The starting design was a 112-residue nanobody set against a VRR-NUC domain-containing protein from Oscillospiraceae, and it met the target mainly through its CDR2 loop. All the structures described here, and all the effects on binding, came from computational prediction and were not measured in a laboratory.

Target sequence: MGKYTPKRREDEEQAAVIAWADLQAAAWPALRNLYHVPNEGKRGRAAAGMAKAAGLRSGVPDLVLDFPAGAYHGLRIEMKVHPNRPTAAQRDWLHRLQDAGYLAAVCYSADAARTLITRYIHLKADERIQFAPECTRTGLPVLE

Starting nanobody: EVQLVESGGGLVQAGGSLRLSCVASGIIVSKSELAWYRQPPGNERDWVATIILAILNYADSVKGRFTVSRDNAKNTLYLQMNSLEPEDTATYYCWDKNNKIWGQGTLVTVSS

Computed backbone of the complex, before any changes:
């Protein structure tokens, strides 16, 4: 077992979101459409080459909710734990998804992600989530 | 001990703007469930806006005119009120849902 690192804490926070969504899915069926996109960091050269040729992309957001709500086509969340921040590739993905009509956000905790997901699935037709201005200074919502 | 202190109220003409402040102590504003309420003269307190982990909700009557923000370094919640109408006249309160603590309020009077 390795050291308790920010990446290990991220994985735990992310898993907590998935476990929560599984428990809530009976009450809120939209949550059945929440899943994690595996973006493995380590492969041998041959396997990495084949994965990339098959369409693996660096920086794809960790969590995907394939459920349109409000004015959005779906929800995309990059999970982080301080002191780690989104990479340039991760930010670029989130911006392109936002431009394409998705809600794209960075969440620094399971609580932030659950709060966002809960608000998202209850959006009324054509409604957009309003974020505090200080959490969107970079053009993307960043929730703690 | 949790304390919330509102300020920035006053007399303003219809169509004008004001910014209210709620300075908090004993809590961390950026991690709190906070709200603005208002109490028109002789009436009950009405919900105005809520901020939960930077996600905002507004009463229909203020959408597009009022904006909530925070200054985490000053541990302060703000309410920017634009396009004020006489019906916005009220004492405005900051509310901490977790601790069930009200501020003492700040009076806003909008004249026609």
């Amino acid at each position: 077992m390795g050291k308790y690192t920010p990446k290990r804490r991220e994985d735990e926070e992310q898993a907590a979101v998935i476990a929560w969504a599984d428990l809530q899915a009976a009450a809120w069926p939209a949550l059945r459409n929440l899943y994690h996109v595996p973006n493995e960091g380590k492969r041998g050269r041959a396997a990495a080459g084949m994965a990339k040729a098959a369409g693996l992309r660096s920086g794809v957001p960790d969590l995907v909710l394939d459920f349109p709500a409000g004015a959005y086509h779906g929800l995309r969340i990059e999970m982080k734990v301080h002191p780690n921040r989104p990479t340039a590739a991760q930010r670029d993905w989130l911006h392109r998804l936002q431009d394409a009509g998705y809600l794209a956000a960075v969440c620094y905790s399971a609580d932030a992600a659950r709060t966002l997901i809960t608000r998202y699935i209850h959006l009324k037709a054509d409604e957009r989530i309003q974020f505090a201005p200080e959490c969107t200074r970079t053009g993307l919502p960043v929730l703690e | 001990e949790v304390q919330l202190v509102e300020s920035g109220g006053g007399l303003v003409q219809a169509g004008g703007s004001l910014r209210l402040s709620c300075v908090a102590s004993g809590i961390i504003v950026s991690k709190s469930e906070l709200a603005w309420y208002r109490q028109p003269p002789g009436n009950e307190r009405d919900w105005v806006a809520t901020i939960i982990l930077a996600i905002l909700n507004y009463a229909d009557s203020v959408k597009g005119r009022f904006t909530v923000s925070r200054d985490n370094a000053k541990n302060t919640l703000y309410l920017q009120m634009n396009s004020l109408e006489p019906e916005d006249t009220a004492t405005y309160y900051c509310w901490d849902k977790n601790n069930k603590i009200w501020g003492q309020g700040t009076l806003v009077t909008v004249s026609s």

Residues are numbered sequentially along each chain, without an antibody numbering scheme. The nanobody's Leu53 lay against Asp111 and Thr115 on a target helix, and its Ile55 sat among the target's Thr115, Leu116, Arg119, Phe131 and Leu143. Ala54 and Leu56 of CDR2 made backbone-to-backbone hydrogen bonds with Ala132 and Gln130 in a target loop. Beside them, the binder's Asn57 hydrogen-bonded to Arg119 and its Tyr58 rested on Gln130. From the framework, Ser69 touched the target's Pro133 and Arg70 formed a salt bridge with its Glu134.

Round 1 introduced L53Y, which gave a large predicted gain in binding. Leucine had reached only the target's Asp111 and Thr115. Tyrosine kept both, extended to Ala112, Leu143 and Glu144, and hydrogen-bonded to Asp111. A broad ring tipped with a hydroxyl probably suited this partly nonpolar, partly acidic surface. Elsewhere in the binder, Ile52 settled against Thr115 and Ser69 left Pro133. The variant became the running best.

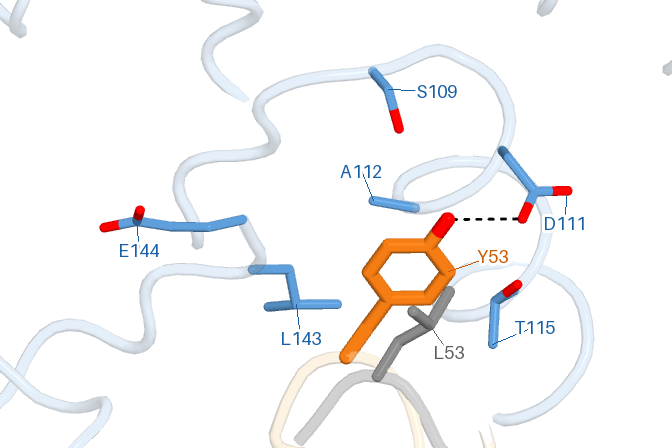
L53Y is shown near the target's Asp111, Ala112, Thr115, Leu143 and Glu144, with the old side chain in gray, the new one in orange and target residues in blue. Throughout, dashed lines are the polar contacts of just the one model drawn; a bond that most other predictions lack is treated as absent in the text.

Round 2 combined Y53T+L56Y and was predicted to diminish binding greatly. Thr53 touched only the target's Ala112 and Thr115, giving up Asp111, Leu143 and Glu144, whereas Tyr56 kept the same partners as leucine. Contacts also shifted farther away: the binder's Asp60 paired with Lys124, its Lys63 came near the similarly charged Arg119, and its Asn72 hydrogen-bonded to Glu134 while Arg70 lost its backbone bond there. Shrinking residue 53 was a plausible cause, but the two mutations were not separated. Neither was kept.

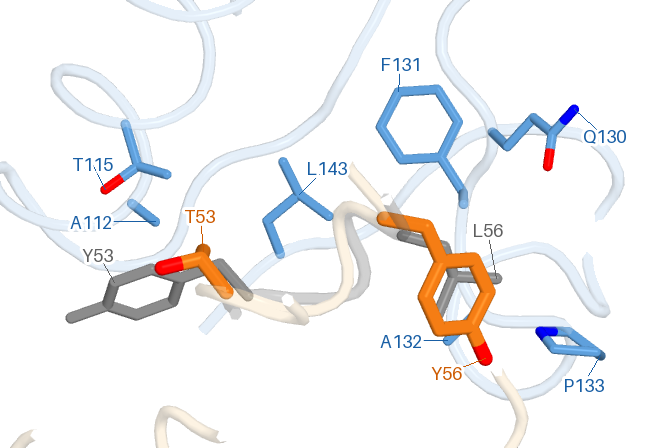
Y53T+L56Y is shown with the target's Ala112, Thr115, Gln130, Phe131, Ala132 and Leu143.

In round 3, I55P produced a far poorer predicted binder and was discarded. In the running best, Ile55 nestled among the target's Thr115, Leu116, Arg119, Ile129, Phe131 and Leu143. With proline, the nanobody could not be placed reliably. Proline has less reach into such a largely hydrophobic pocket, and its ring may also have strained the backbone between two hydrogen-bonding neighbours.

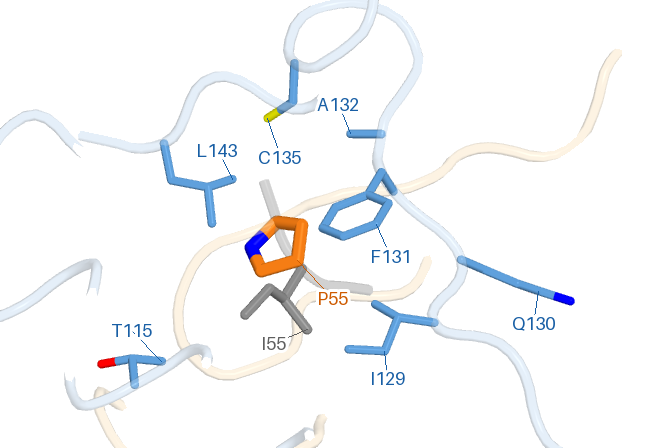
I55P is shown with the target's Thr115, Ile129, Phe131 and Leu143.

Round 4 tested L56R, and computed binding went down sharply. Leu56 had lain across the target's Gln130, Phe131 and Ala132, with its backbone bonded to Gln130. The arginine variant yielded no dependable model of the complex, so its contacts could not be read. A long, charged side chain may have been ill suited to this uncharged stretch. Leucine stayed.

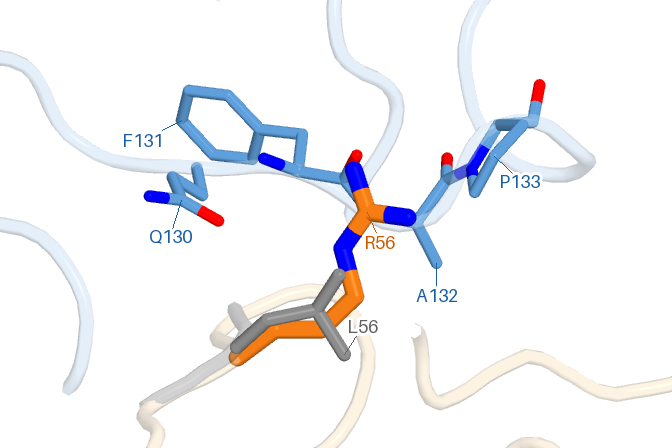
L56R is shown with the variant overlaid on the earlier design's pose, beside the target's Gln130, Phe131, Ala132 and Pro133.

Round 5, Y58N, left predicted affinity about the same. Tyrosine had leaned on the target's Gln130, while asparagine found no lasting partner. The ring's contact therefore seemed to contribute little, and the running best was unchanged.

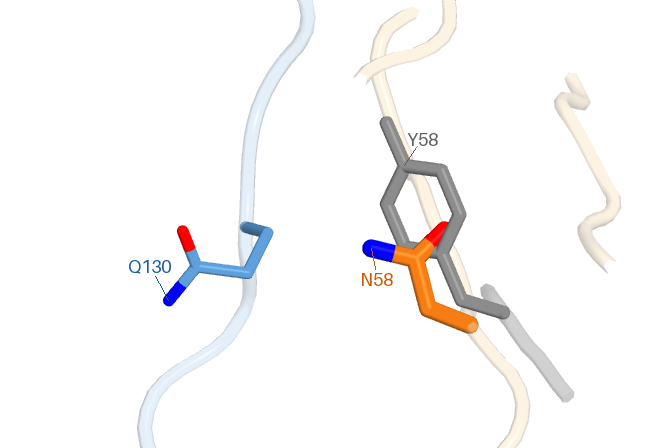
Y58N is shown beside the target's Gln130.

The mutation in round 6, I51G, was expected to reduce affinity. Ile51 had only grazed the target's Ala132 and Glu134, and glycine made no consistent contact. So small a change at the interface did not readily explain the result. The isoleucine, which was retained, may have helped to hold CDR2 in shape.

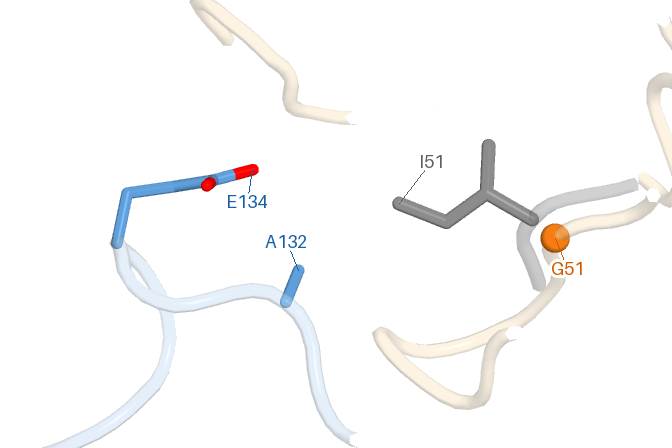
I51G is shown with the target's Ala132 and Glu134.

With A54L, round 7 brought a predicted loss. Alanine had touched the target's Cys135 and bonded through its backbone to Ala132. Leucine preserved both interactions and added packing against Ala132 and Glu134, but the binder's Arg70 lost its backbone hydrogen bond to Glu134. The extra bulk probably crowded this part of the site, so that wider contact came at a net cost. The mutation was dropped.

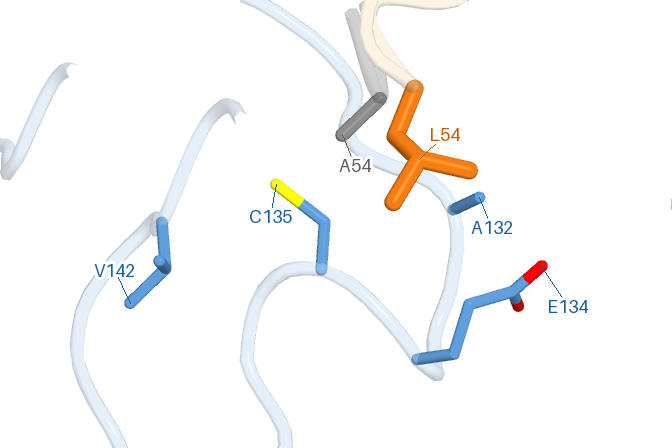
A54L is shown with the target's Ala132, Glu134, Cys135 and Val142.

Round 8 made Y53R, a poorer predicted binder than the running best. Arginine formed a salt bridge with the target's Asp111, hydrogen-bonded to the backbone of Glu144 and still touched Thr115, and the binder's Ser69 returned to Pro133. However, the tyrosine's packing on Ala112 and Leu143 was gone. Complementary charge apparently could not replace the coverage of the ring, and Tyr53 remained.

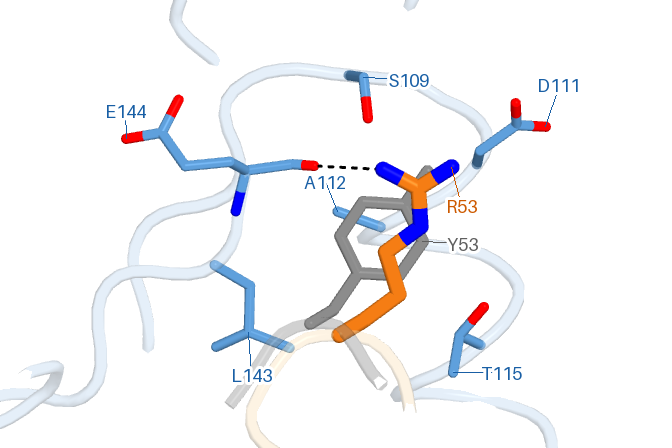
Y53R is shown with the target's Asp111, Ala112, Thr115, Leu143 and Glu144.

In round 9, I55Q was expected to reduce affinity severely. The isoleucine's contacts with the target's Leu116, Ile129, Phe131 and Leu143 gave way to a complex that could not be modelled with confidence. Burying a polar amide among such residues would mean shedding water with little compensation. Taken with the proline result, this suggested that the pocket needed both the shape and the nonpolar character of Ile55, which was kept.

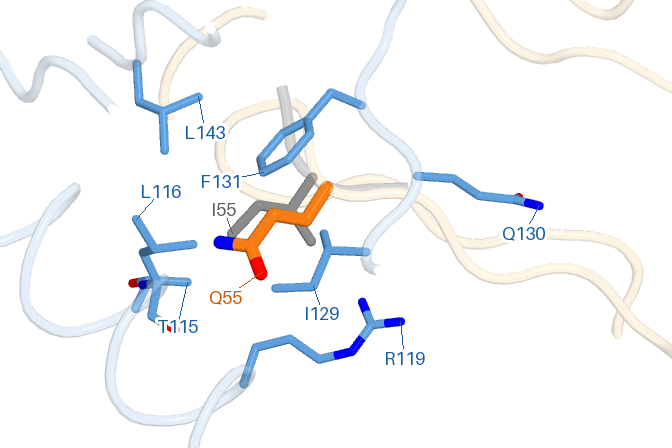
I55Q is shown with the target's Thr115, Leu116, Arg119, Ile129, Phe131 and Leu143.

Round 10 tried A54G, which was predicted to boost binding. Glycine gave up the alanine's contact with the target's Cys135 but held the backbone hydrogen bond to Ala132. No new contact accounted for the gain. The order of glycine, then alanine, then leucine suggested that there was little room here, or that the loop benefited from glycine's wider range of backbone angles. The variant became the running best.

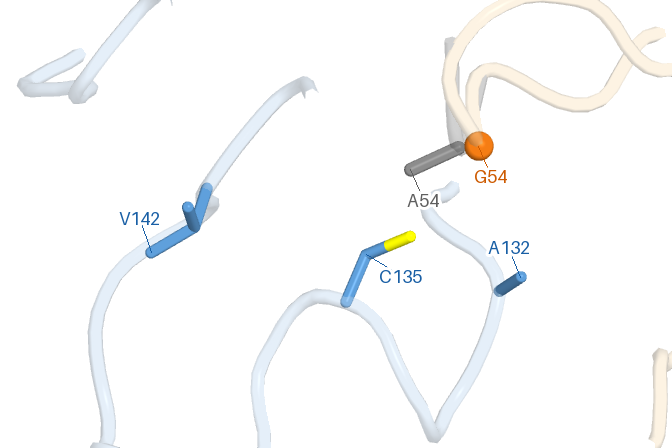
A54G is shown with the target's Ala132, Cys135 and Val142.

N57D, in round 11, was expected to enhance affinity. Asparagine had rested against the target's Arg119 and hydrogen-bonded to it. Aspartate, nearly identical in shape but negatively charged, formed a salt bridge with the same arginine. It also lay near the target's Glu127, but the attraction apparently outweighed that repulsion. Asp57 joined Tyr53 and Gly54 in the running best.

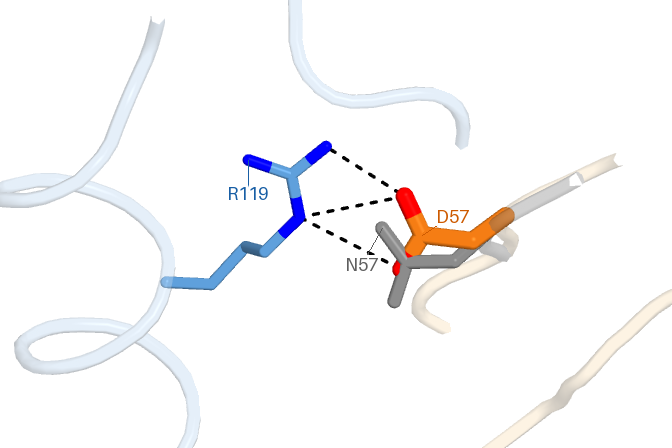
N57D is shown beside the target's Arg119.

Round 12 paired L56V+Y58E, and computed binding went up. Valine kept the backbone bond to the target's Gln130 and the packing on Gln130 and Ala132, but no longer reached Phe131. Glu58 only brushed Gln130, where tyrosine had packed, and the binder's Ser69 was clear of Pro133. These lighter contacts did not explain the improvement. Valine's branched side chain may have favored an extended backbone, but neither mutation was tested alone. Both were carried forward.

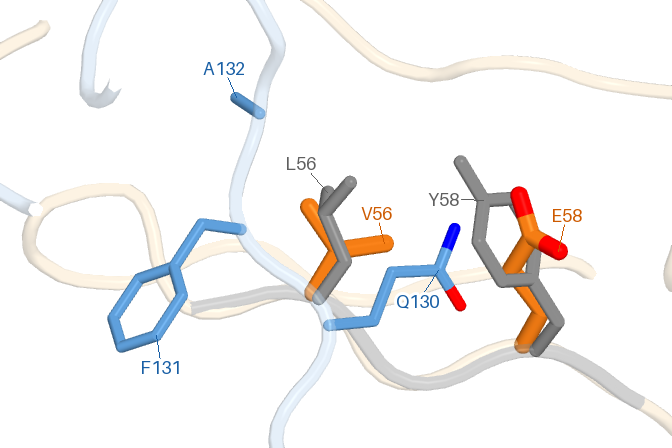
L56V+Y58E is shown with the target's Gln130, Phe131 and Ala132.

Round 13 applied Y53I+V56D, with a large predicted loss. No trustworthy binding arrangement emerged. Isoleucine lacked the ring that had spanned the target's Ala112 and Leu143 and the hydroxyl suited to bonding with Asp111, while aspartate put a charge where valine had rested on Gln130 and Ala132. Either mutation, or both, could have been responsible, and the pair was set aside.

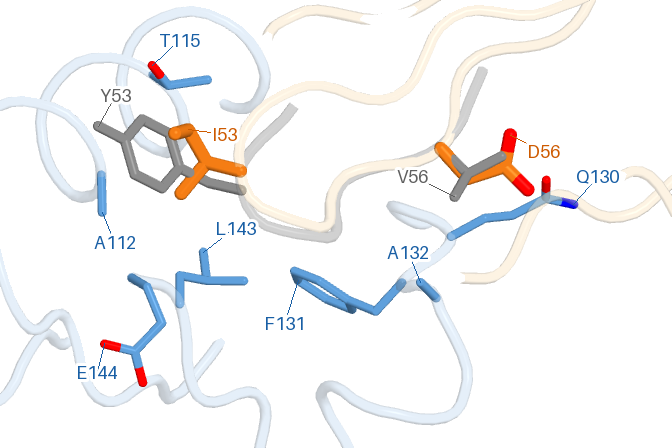
Y53I+V56D is shown with the target's Ala112, Thr115, Gln130, Ala132, Leu143 and Glu144.

E58S, in round 14, made no clear difference to computed binding. Glutamate had scarcely met the target's Gln130, and serine made no persistent contact. As in round 5, position 58 appeared tolerant, and its negative charge seemed dispensable. The running best retained Glu58.

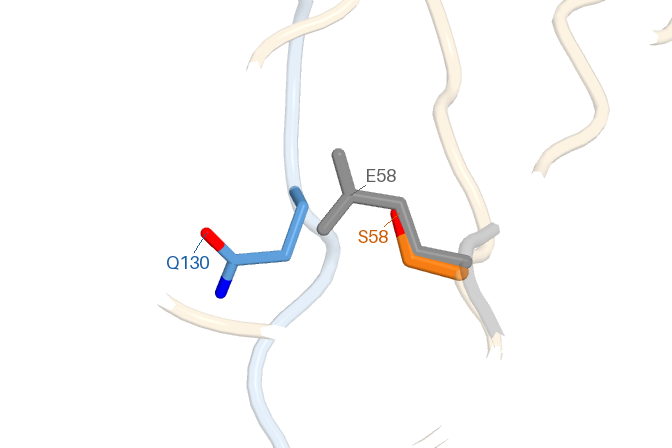
E58S is shown beside the target's Gln130.

In round 15, V56T was predicted to diminish binding. Threonine, which resembles valine with a hydroxyl in place of a methyl, kept the backbone bond to the target's Gln130 and the contact with Ala132, but no longer packed on Gln130. The binder's Tyr53 also lost its hydrogen bond to Asp111 and its contact with Leu143. Added polarity at position 56 may thus have unsettled the seating of the whole loop. Valine stayed.

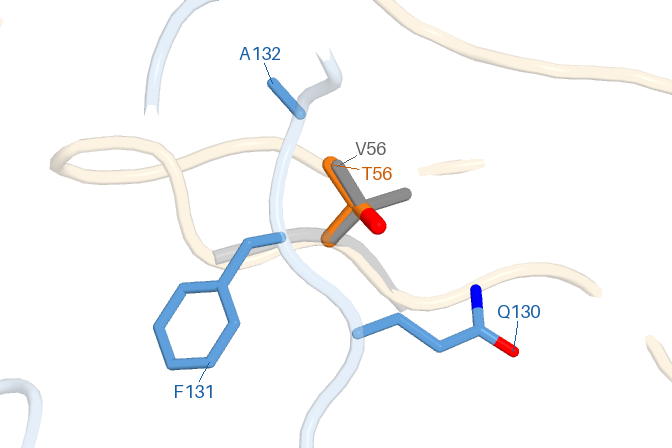
V56T is shown with the target's Gln130, Phe131 and Ala132.

The best design overall was the one from round 12, carrying L53Y+A54G+L56V+N57D+Y58E. It was a far better predicted binder than the starting nanobody, and its interface was modelled with confidence.

Final nanobody: EVQLVESGGGLVQAGGSLRLSCVASGIIVSKSELAWYRQPPGNERDWVATIIYGIVDEADSVKGRFTVSRDNAKNTLYLQMNSLEPEDTATYYCWDKNNKIWGQGTLVTVSS

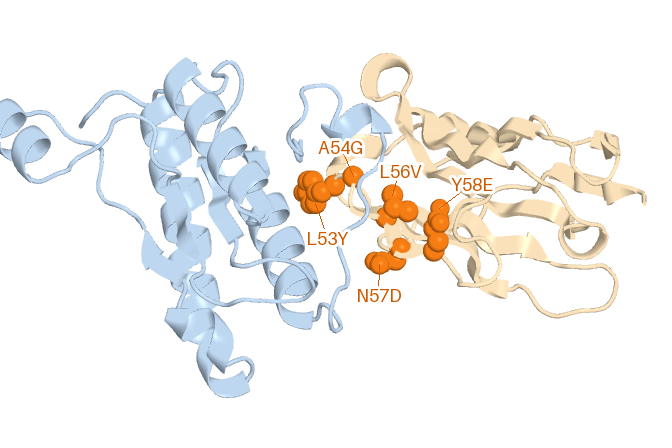
The whole final complex is shown with the target in pale blue, the binder in pale orange and the side chains that differ from the start as orange spheres.

Against this target, the predictions favored an interface carried by binder positions 53 to 57. Position 53 did best with tyrosine, covering the target's Ala112, Thr115 and Leu143 while hydrogen-bonding to Asp111. Position 55 needed the hydrophobic isoleucine, set among Leu116, Ile129, Phe131 and Leu143. On either side of it, glycine at 54 and a nonpolar valine or leucine at 56 supported backbone pairing with the target's Ala132 and Gln130, and aspartate at 57 complemented Arg119. Around this core, the binder's Ile52 touched Thr115, Thr67 touched Pro133 and Arg70 paired with Glu134, while position 58 accepted varied side chains.

The predictions argued against replacing the ring at 53, adding bulk at 54, putting proline or a polar residue at 55, introducing charge or polarity at 56, and stripping away the side chain at 51.